# Varying a minibinder against a bacterial zinc finger protein

The target is a bacterial zinc finger Ogr/Delta-type domain-containing protein.

Target sequence: MTEQDKTICPHCNTKMKRWESPATYSWGTDHLYICFNDECEYYKRSWDFTLKKIGIKAGYRHRYDPNTGQLGPFPVNTPLAGKDGIVEE

Starting binder: SLLRRIRRLIRKLLIQLNHIMEHKKSKKDDRMMQRIIRLYRNGDYRGALRAAMRFVRRQARKDPKLVKNAKMLAKMIRDIMKLLQ

The predicted pose of the binder on its target:
Amino acid sequence: MTEQDKTICPHCNTKMKRWESPATYSWGTDHLYICFNDECEYYKRSWDFTLKKIGIKAGYRHRYDPNTGQLGPFPVNTPLAGKDGIVEE
Amino acid sequence: SLLRRIRRLIRKLLIQLNHIMEHKKSKKDDRMMQRIIRLYRNGDYRGALRAAMRFVRRQARKDPKLVKNAKMLAKMIRDIMKLLQ
């Protein structure tokens, strides 16, 4: 199988979006793959978990860094955060 | 504007540290996380970042699978500290 498996969100099985960081402080890479499915359970649960555990109204999305192979959260302060960095194909 | 940027970056850091806590951790891990949050809420940003670095280093020692994540977070902490200089 190819690296395509890591560009499918393991939490909701939707295709992730290629995302390019603005020319500001960022992730140390020229692109990521991020799950922008607003119905993703990982994303939806993150808002409740963050508020409950640390008292901050924020969430996170699933991300994949193809340069390092690293998986992890992509923090968002609003549901719209980061969407302007999506690179459409 | 610089202070708002520092606060925004620390909030993003806290979210990522909290994600490490998503699976149940020890009482010591909980106490360390709560200390970081208290320092942040009190405006002691340098103190919060120092406490965050201790937490991140502890996670890397406990779990080899977290070493890459810990390195990324340590760099993020150092970058924010430079903004406070």

All structures and changes in binding described here are computed predictions, not measurements.

## Binder helix 1 and the surface around target Y60

The mutation H19G is predicted to improve binding greatly. In binder helix 1, H19 hydrogen-bonds to target Y42 and rests against Y60 and P73, whereas glycine only grazes them. Its neighbours gain contacts: binder I15 reaches target I56, binder N18 hydrogen-bonds to target T50, and binder I20 meets target P73. Removing the side chain probably lets the helix settle closer. This mutant becomes the baseline.

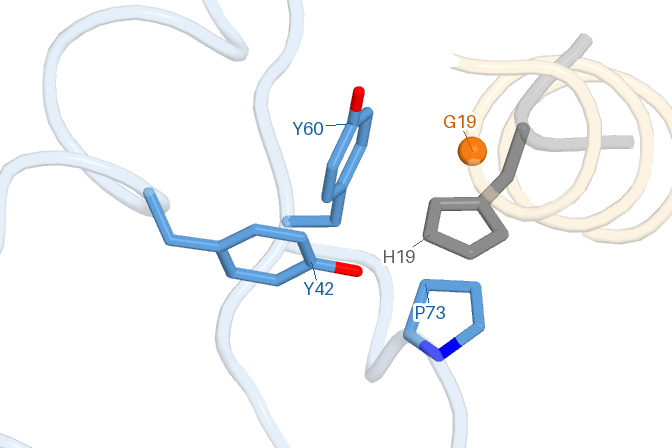
H19G beside target Y42, Y60 and P73, with the old side chain gray, the new one orange and target residues blue. Dashes in these pictures mark polar contacts in a single prediction; only those that persist from model to model count as bonds in the text.

L9V/I15V/E22I/M72V is far inferior to the baseline by the score, and the binder cannot be placed reliably. It shortens binder I15, which lay against target I56, A58, Y60 and P75, and removes the E22 carboxylate that paired with target R45. Either loss could matter, but the mutations cannot be judged separately.

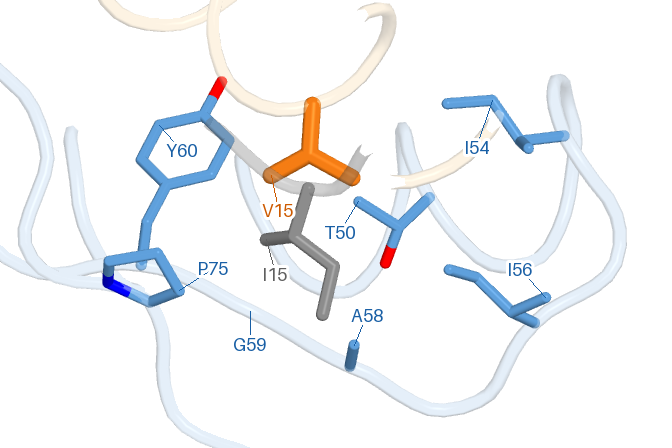
I15V among target I56, A58, Y60 and P75.

## The flanking helices and their partners in helix 1

I37V, in binder helix 2, is predicted to improve binding. Valine keeps isoleucine's hydrophobic contact with target I54, and binder M33 now touches that residue too. The shorter side chain may let helix 2 fit around it more snugly. The baseline now carries H19G/I37V.

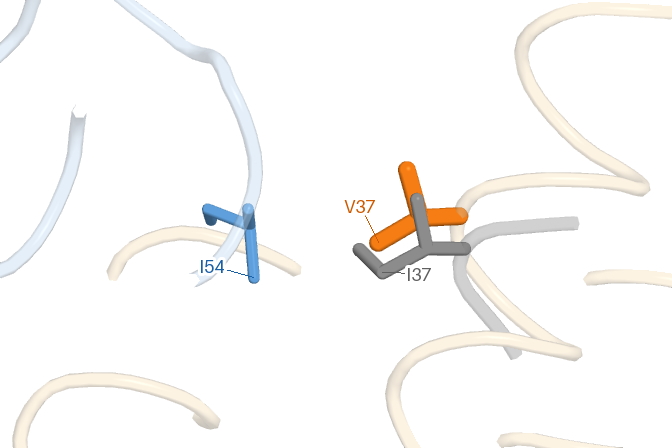
I37V next to target I54.

With E22Y, predicted binding is strongly impaired. In helix 1, binder E22 forms a salt bridge with target R45, hydrogen-bonds to Y60 and touches F49. Tyrosine lies against target Y42, R45 and F49 but makes neither polar link. In this setting, ring packing seems a poor exchange for the carboxylate.

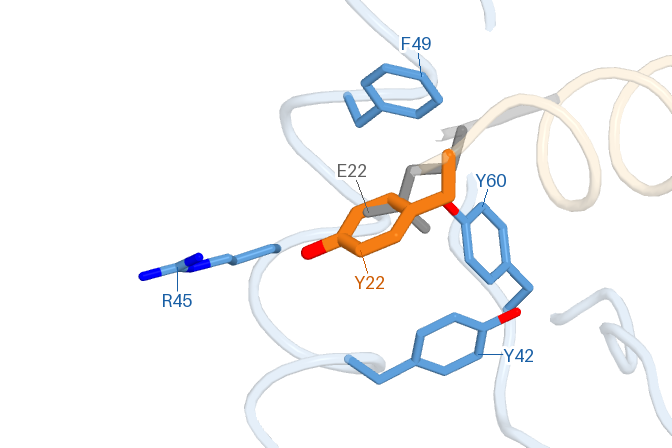
E22Y with target Y42, R45, F49 and Y60.

N69Y, in binder helix 4, is far inferior by the score. The asparagine hydrogen-bonds to target Q70 and the backbone of L71, while tyrosine only leans on target R63, Q70 and P73. Binder Q16, I20 and K68 also lose contacts, suggesting that the ring disturbs the fit beyond its own site.

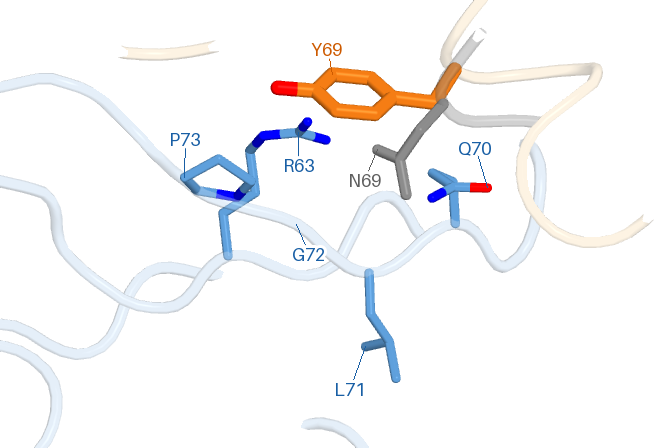
N69Y near target R63, Q70, L71 and P73.

The mutant L14H/I15T/E22K/K68E is predicted to impair binding severely, and no dependable complex emerges. Binder L14 and I15, which covered target I56, become more polar. Charges also reverse at binder position 22, opposite the positive target R45, and at position 68. Poorer hydrophobic burial and repulsion are both plausible causes.

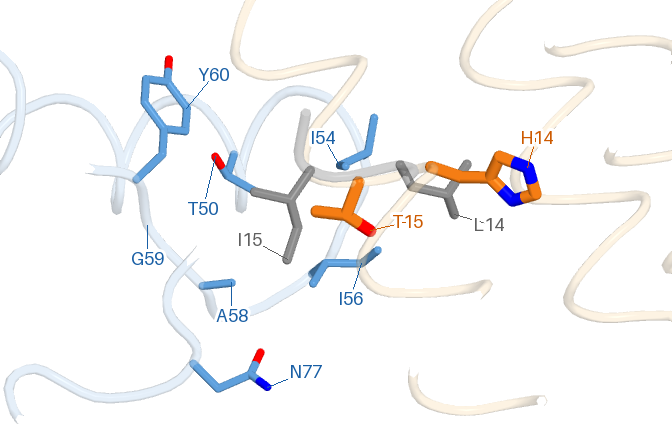
I15T and L14H, laid onto the earlier design's pose, near target I54, I56, A58 and Y60.

M72G leaves predicted binding about the same. In helix 4, binder M72 contacts target W27 and Q70, while glycine retains only a faint touch on Q70. This packing apparently contributes little. The baseline keeps methionine.

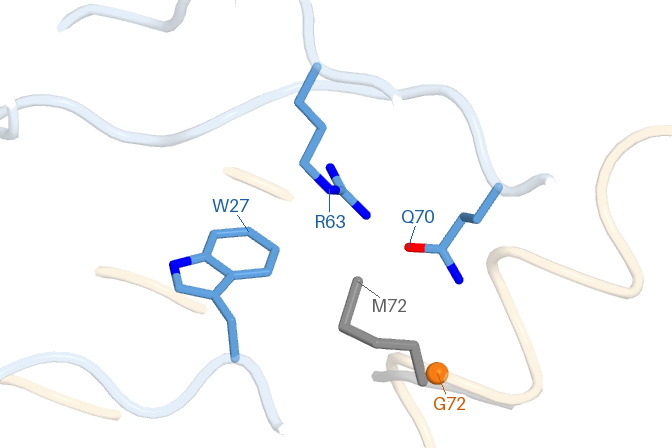
M72G with target W27, R63 and Q70.

## Along helix 1, from target F49 to P75

By the score, N18M is far inferior to the baseline. Binder N18 sits against target F49 and I54 and hydrogen-bonds to T50. Methionine touches these residues and target K53 but loses the hydrogen bond, and binder N69 loses its own bond to target Q70. The longer chain may be too large for the site.

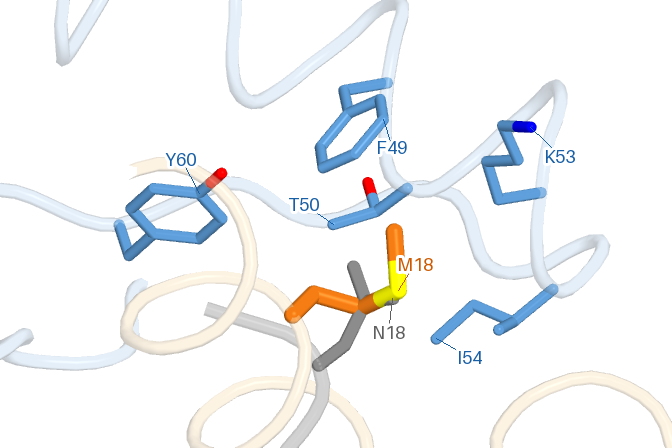
N18M among target F49, T50, K53 and I54.

K12W/I15L/Q16E/I20L is predicted to impair binding sharply. Binder W12 still meets target P75, and E16 gains a salt bridge with target R63. However, leucine at position 15 loses target I56 and Y60, and leucine at 20 scarcely reaches target P73. Leucine and isoleucine are equal in size but branch differently, so shape may matter here, although no mutation is isolated.

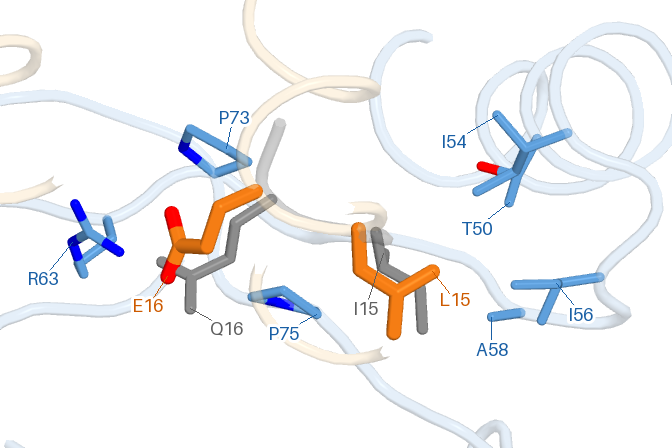
I15L and Q16E with target I56, A58, R63 and P75.

A large impairment of binding is predicted for E22L. Leucine cannot reproduce glutamate's polar links to target R45 and Y60. The binder shifts, placing L22 against target Y60, P73 and P75, with its backbone bonded to R63. Binder R11 also loses its hydrogen bonds to target K57 and N77. The glutamate probably helps hold the helix in register.

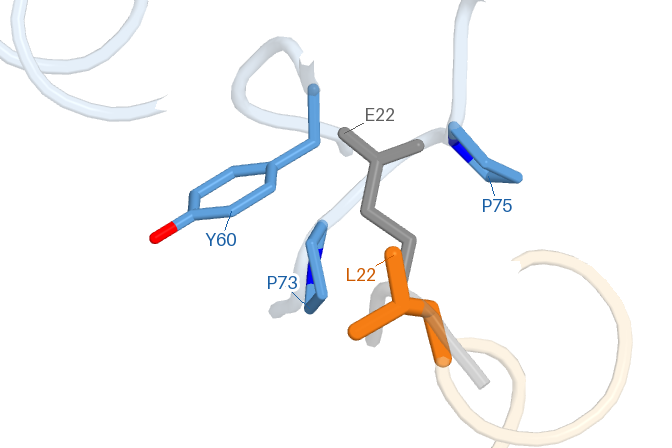
E22L, with the old binder laid onto the new pose, near target Y60, P73 and P75.

Q16H is about level with the baseline by the score. Histidine keeps glutamine's contacts with target W27 and P75, adds P73 and hydrogen-bonds to R63. Meanwhile, binder I15 leaves target Y60 and binder N69 loses its hydrogen bond to target Q70. Gains and losses may cancel, and Q16 stays.

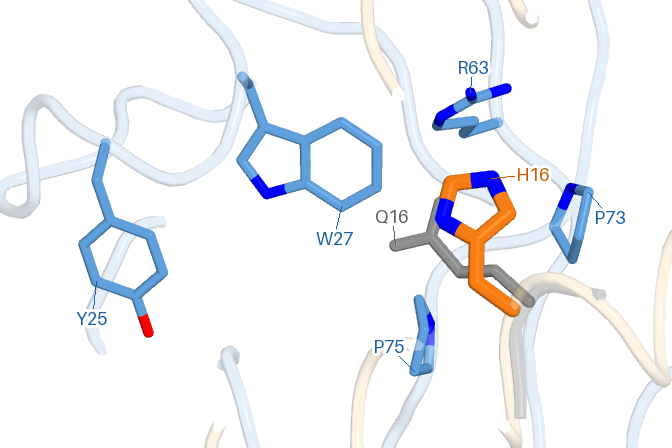
Q16H beside target W27, R63, P73 and P75.

N18R is predicted to impair binding greatly. Arginine touches target F49 and Y60 but gives up asparagine's contact with I54 and hydrogen bond to T50, and the whole binder moves. As with methionine, the likely difficulty is a long side chain in a confined space.

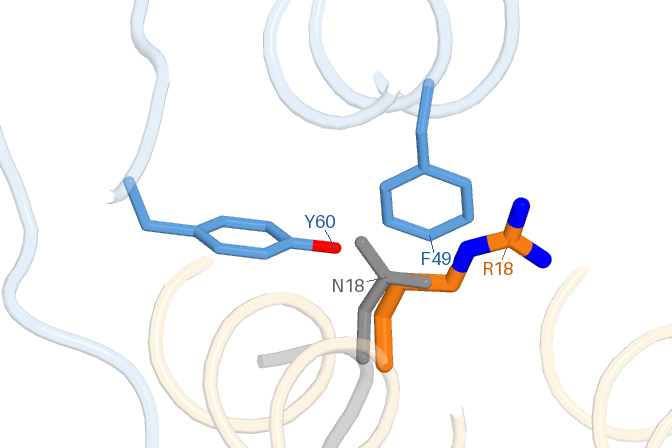
N18R, with the old binder laid onto the new pose, beside target F49 and Y60.

Predicted binding is essentially unchanged by N18A. Alanine still contacts target F49 and I54 without the hydrogen bond to T50, and binder M21 now reaches target F49. That bond thus looks dispensable, which supports size as the problem with methionine and arginine. The baseline retains N18.

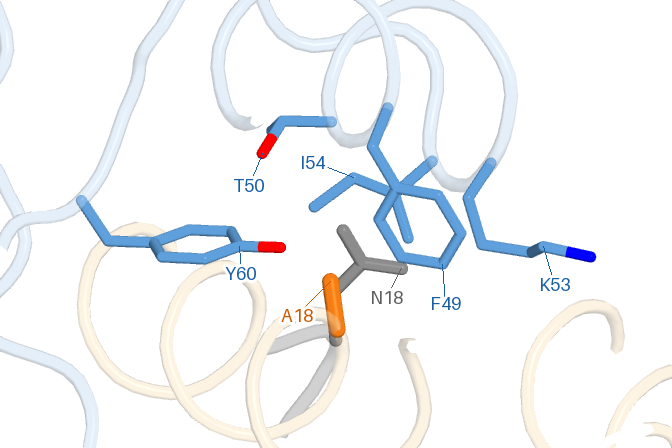
N18A among target F49, T50 and I54.

## The target's Y42 to F49 helix and Q70 strand

L14S/E22W/V37Q/K68H is far inferior by the score, and its placement on the target is uncertain. Polar side chains replace binder L14 and V37, which covered target I56 and I54, while a bulky indole replaces the salt-bridging E22. Binder K68, which bonded to the backbone of target T68, also goes. Which change matters most cannot be determined.

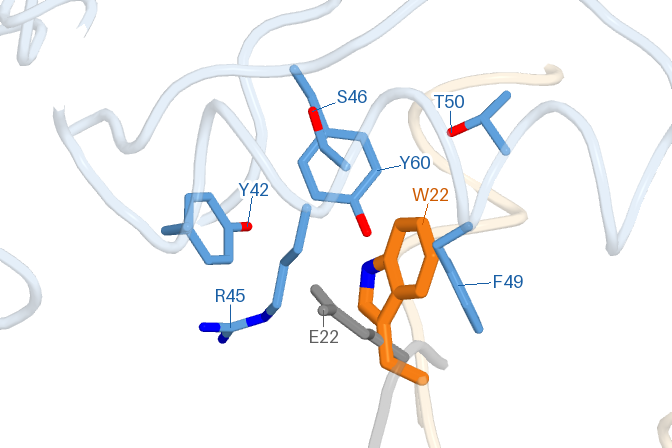
E22W, laid onto the earlier design's pose, near target Y42, R45, F49 and Y60.

M21V/E22Y/L66D/N69Y is predicted to improve binding. The binder shifts, and Y22, though lacking the old salt bridge, nestles among target Y42, R45, S46, F49 and Y60, hydrogen-bonding to the backbones of Y42 and S46. Binder D66 hydrogen-bonds to target Q70, where leucine had no lasting contact. Binder Y69 trades asparagine's hydrogen bonds for packing against target W27 and Q70, and V21 only brushes target F49. Binder N18 and the backbones of I15 and G19 gain hydrogen bonds to target Y60.

E22Y and N69Y were each far inferior alone, so their effects depend on context. The shifted arrangement may accommodate both rings, but no single mutation can take the credit. The whole set joins H19G/I37V in the baseline.

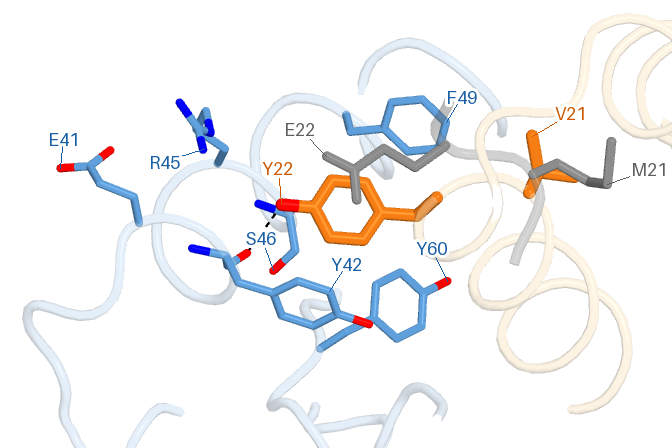
E22Y and M21V with target Y42, R45, S46, F49 and Y60.

Against this baseline, G19N is far inferior by the score. Asparagine keeps the backbone hydrogen bond to target Y60 and adds packing against Y60 and P73, but binder H23 loses its hold on target L71 and G72. Together with the histidine result, this suggests that a side chain at position 19 props the helix away from the target.

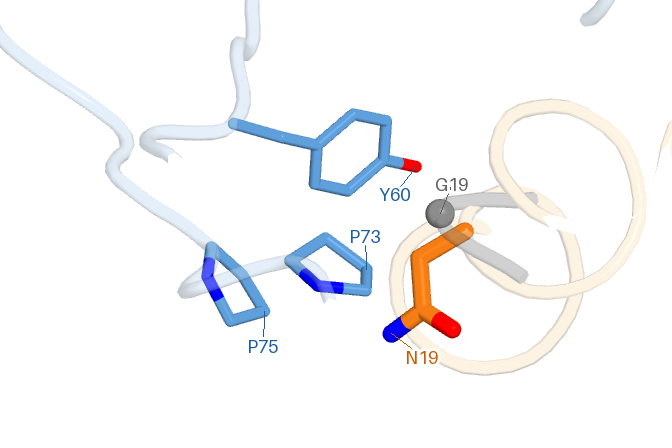
G19N near target Y60, P73 and P75.

Y22Q/H23Y/R41K/K68I is predicted to impair binding heavily. Binder Q22 hydrogen-bonds to target Y42 and Y60 but no longer reaches R45 or S46. Binder Y23 touches target H11 and L71 without histidine's hydrogen bonds to Y42 and the L71 backbone. Binder K41 loses arginine's bond to the backbone of target I54, and binder I68 loses lysine's links to target G28 and D65. The combined loss of polar contacts is a likely cause.

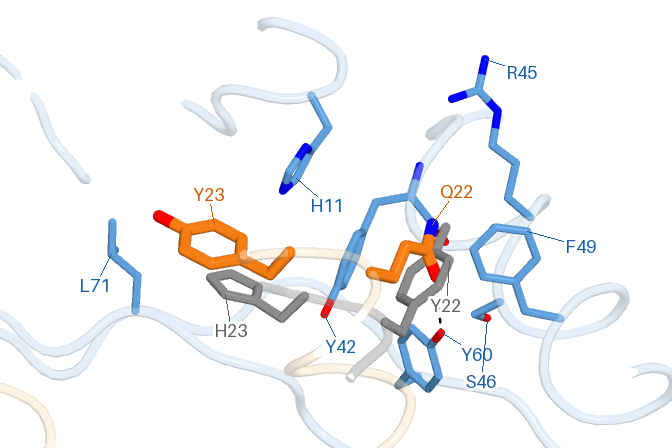
Y22Q and H23Y with target H11, Y42, F49, Y60 and L71.

The score places R11T/Y22F/H23E/D66K as inferior to the baseline. Binder T11 still contacts target I56. Binder F22 preserves the ring packing but has no hydroxyl to bond to the target backbone, and E23 keeps a hydrogen bond to target Y42 while losing L71. Binder K66 lets go of target Q70, and binder K68 loses its salt bridge with target D65. The retained ring may limit the damage, though this is not tested separately.

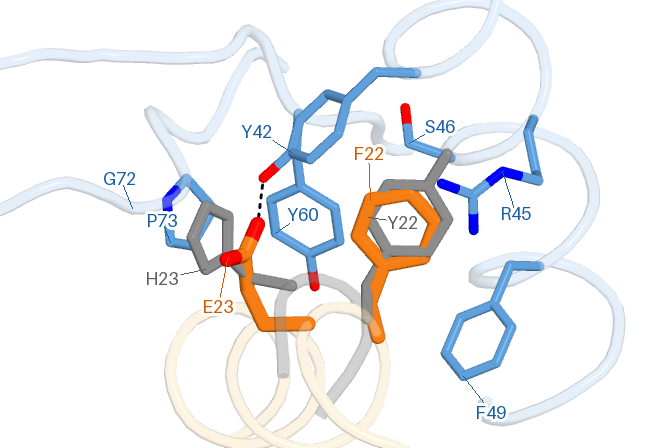
Y22F and H23E with target Y42, S46, F49, G72 and P73.

## Binder helix 2 and target K53

D30E makes no appreciable difference to predicted binding. Aspartate and glutamate both form a salt bridge with target K53, whose flexible side chain probably absorbs the difference in length. The baseline keeps D30.

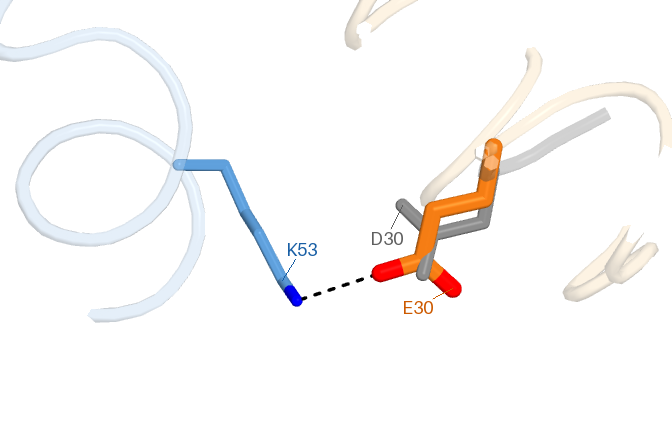
D30E beside target K53.

## The interface as a whole

The best design carries H19G/M21V/E22Y/I37V/L66D/N69Y and is predicted to bind far better than the start, with a confidently modelled interface.

Final binder: SLLRRIRRLIRKLLIQLNGIVYHKKSKKDDRMMQRIVRLYRNGDYRGALRAAMRFVRRQARKDPKDVKYAKMLAKMIRDIMKLLQ

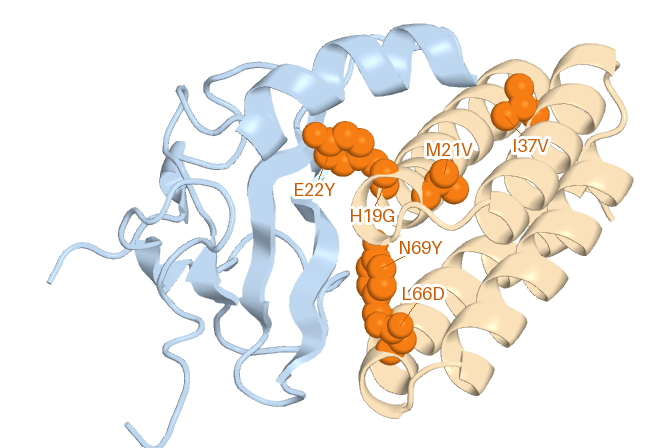
The final complex, with the target pale blue, the binder pale orange and side chains that differ from the start as orange spheres.

The predictions favor a binder whose helix 1 lies close against target Y60. That means glycine at binder position 19 and a compact residue, asparagine or alanine, at 18. Isoleucine at 15 fits the surface formed by target I56, A58, Y60 and P75, although it was only replaced alongside other mutations. Binder position 22 fares best with a polar group that engages the target: glutamate paired with target R45 in the earlier arrangement, or tyrosine bonded to the target backbone in the final one, where binder H23 adds hydrogen bonds beside it.

On the flanks, the predictions favor valine at binder position 37 against target I54, and D66 and Y69 near target Q70 when they come together with V21 and Y22. Binder position 30 accepts either acidic residue, and Q16H and M72G made little difference where they were tried.

The changes to avoid are added bulk at binder position 19, long side chains at 18, leucine at 22, and either E22Y or N69Y on its own. Mutants that put polar residues at binder positions 14, 15 or 37, over target I54 and I56, also fare poorly in the predictions, though that evidence comes only from combined mutations.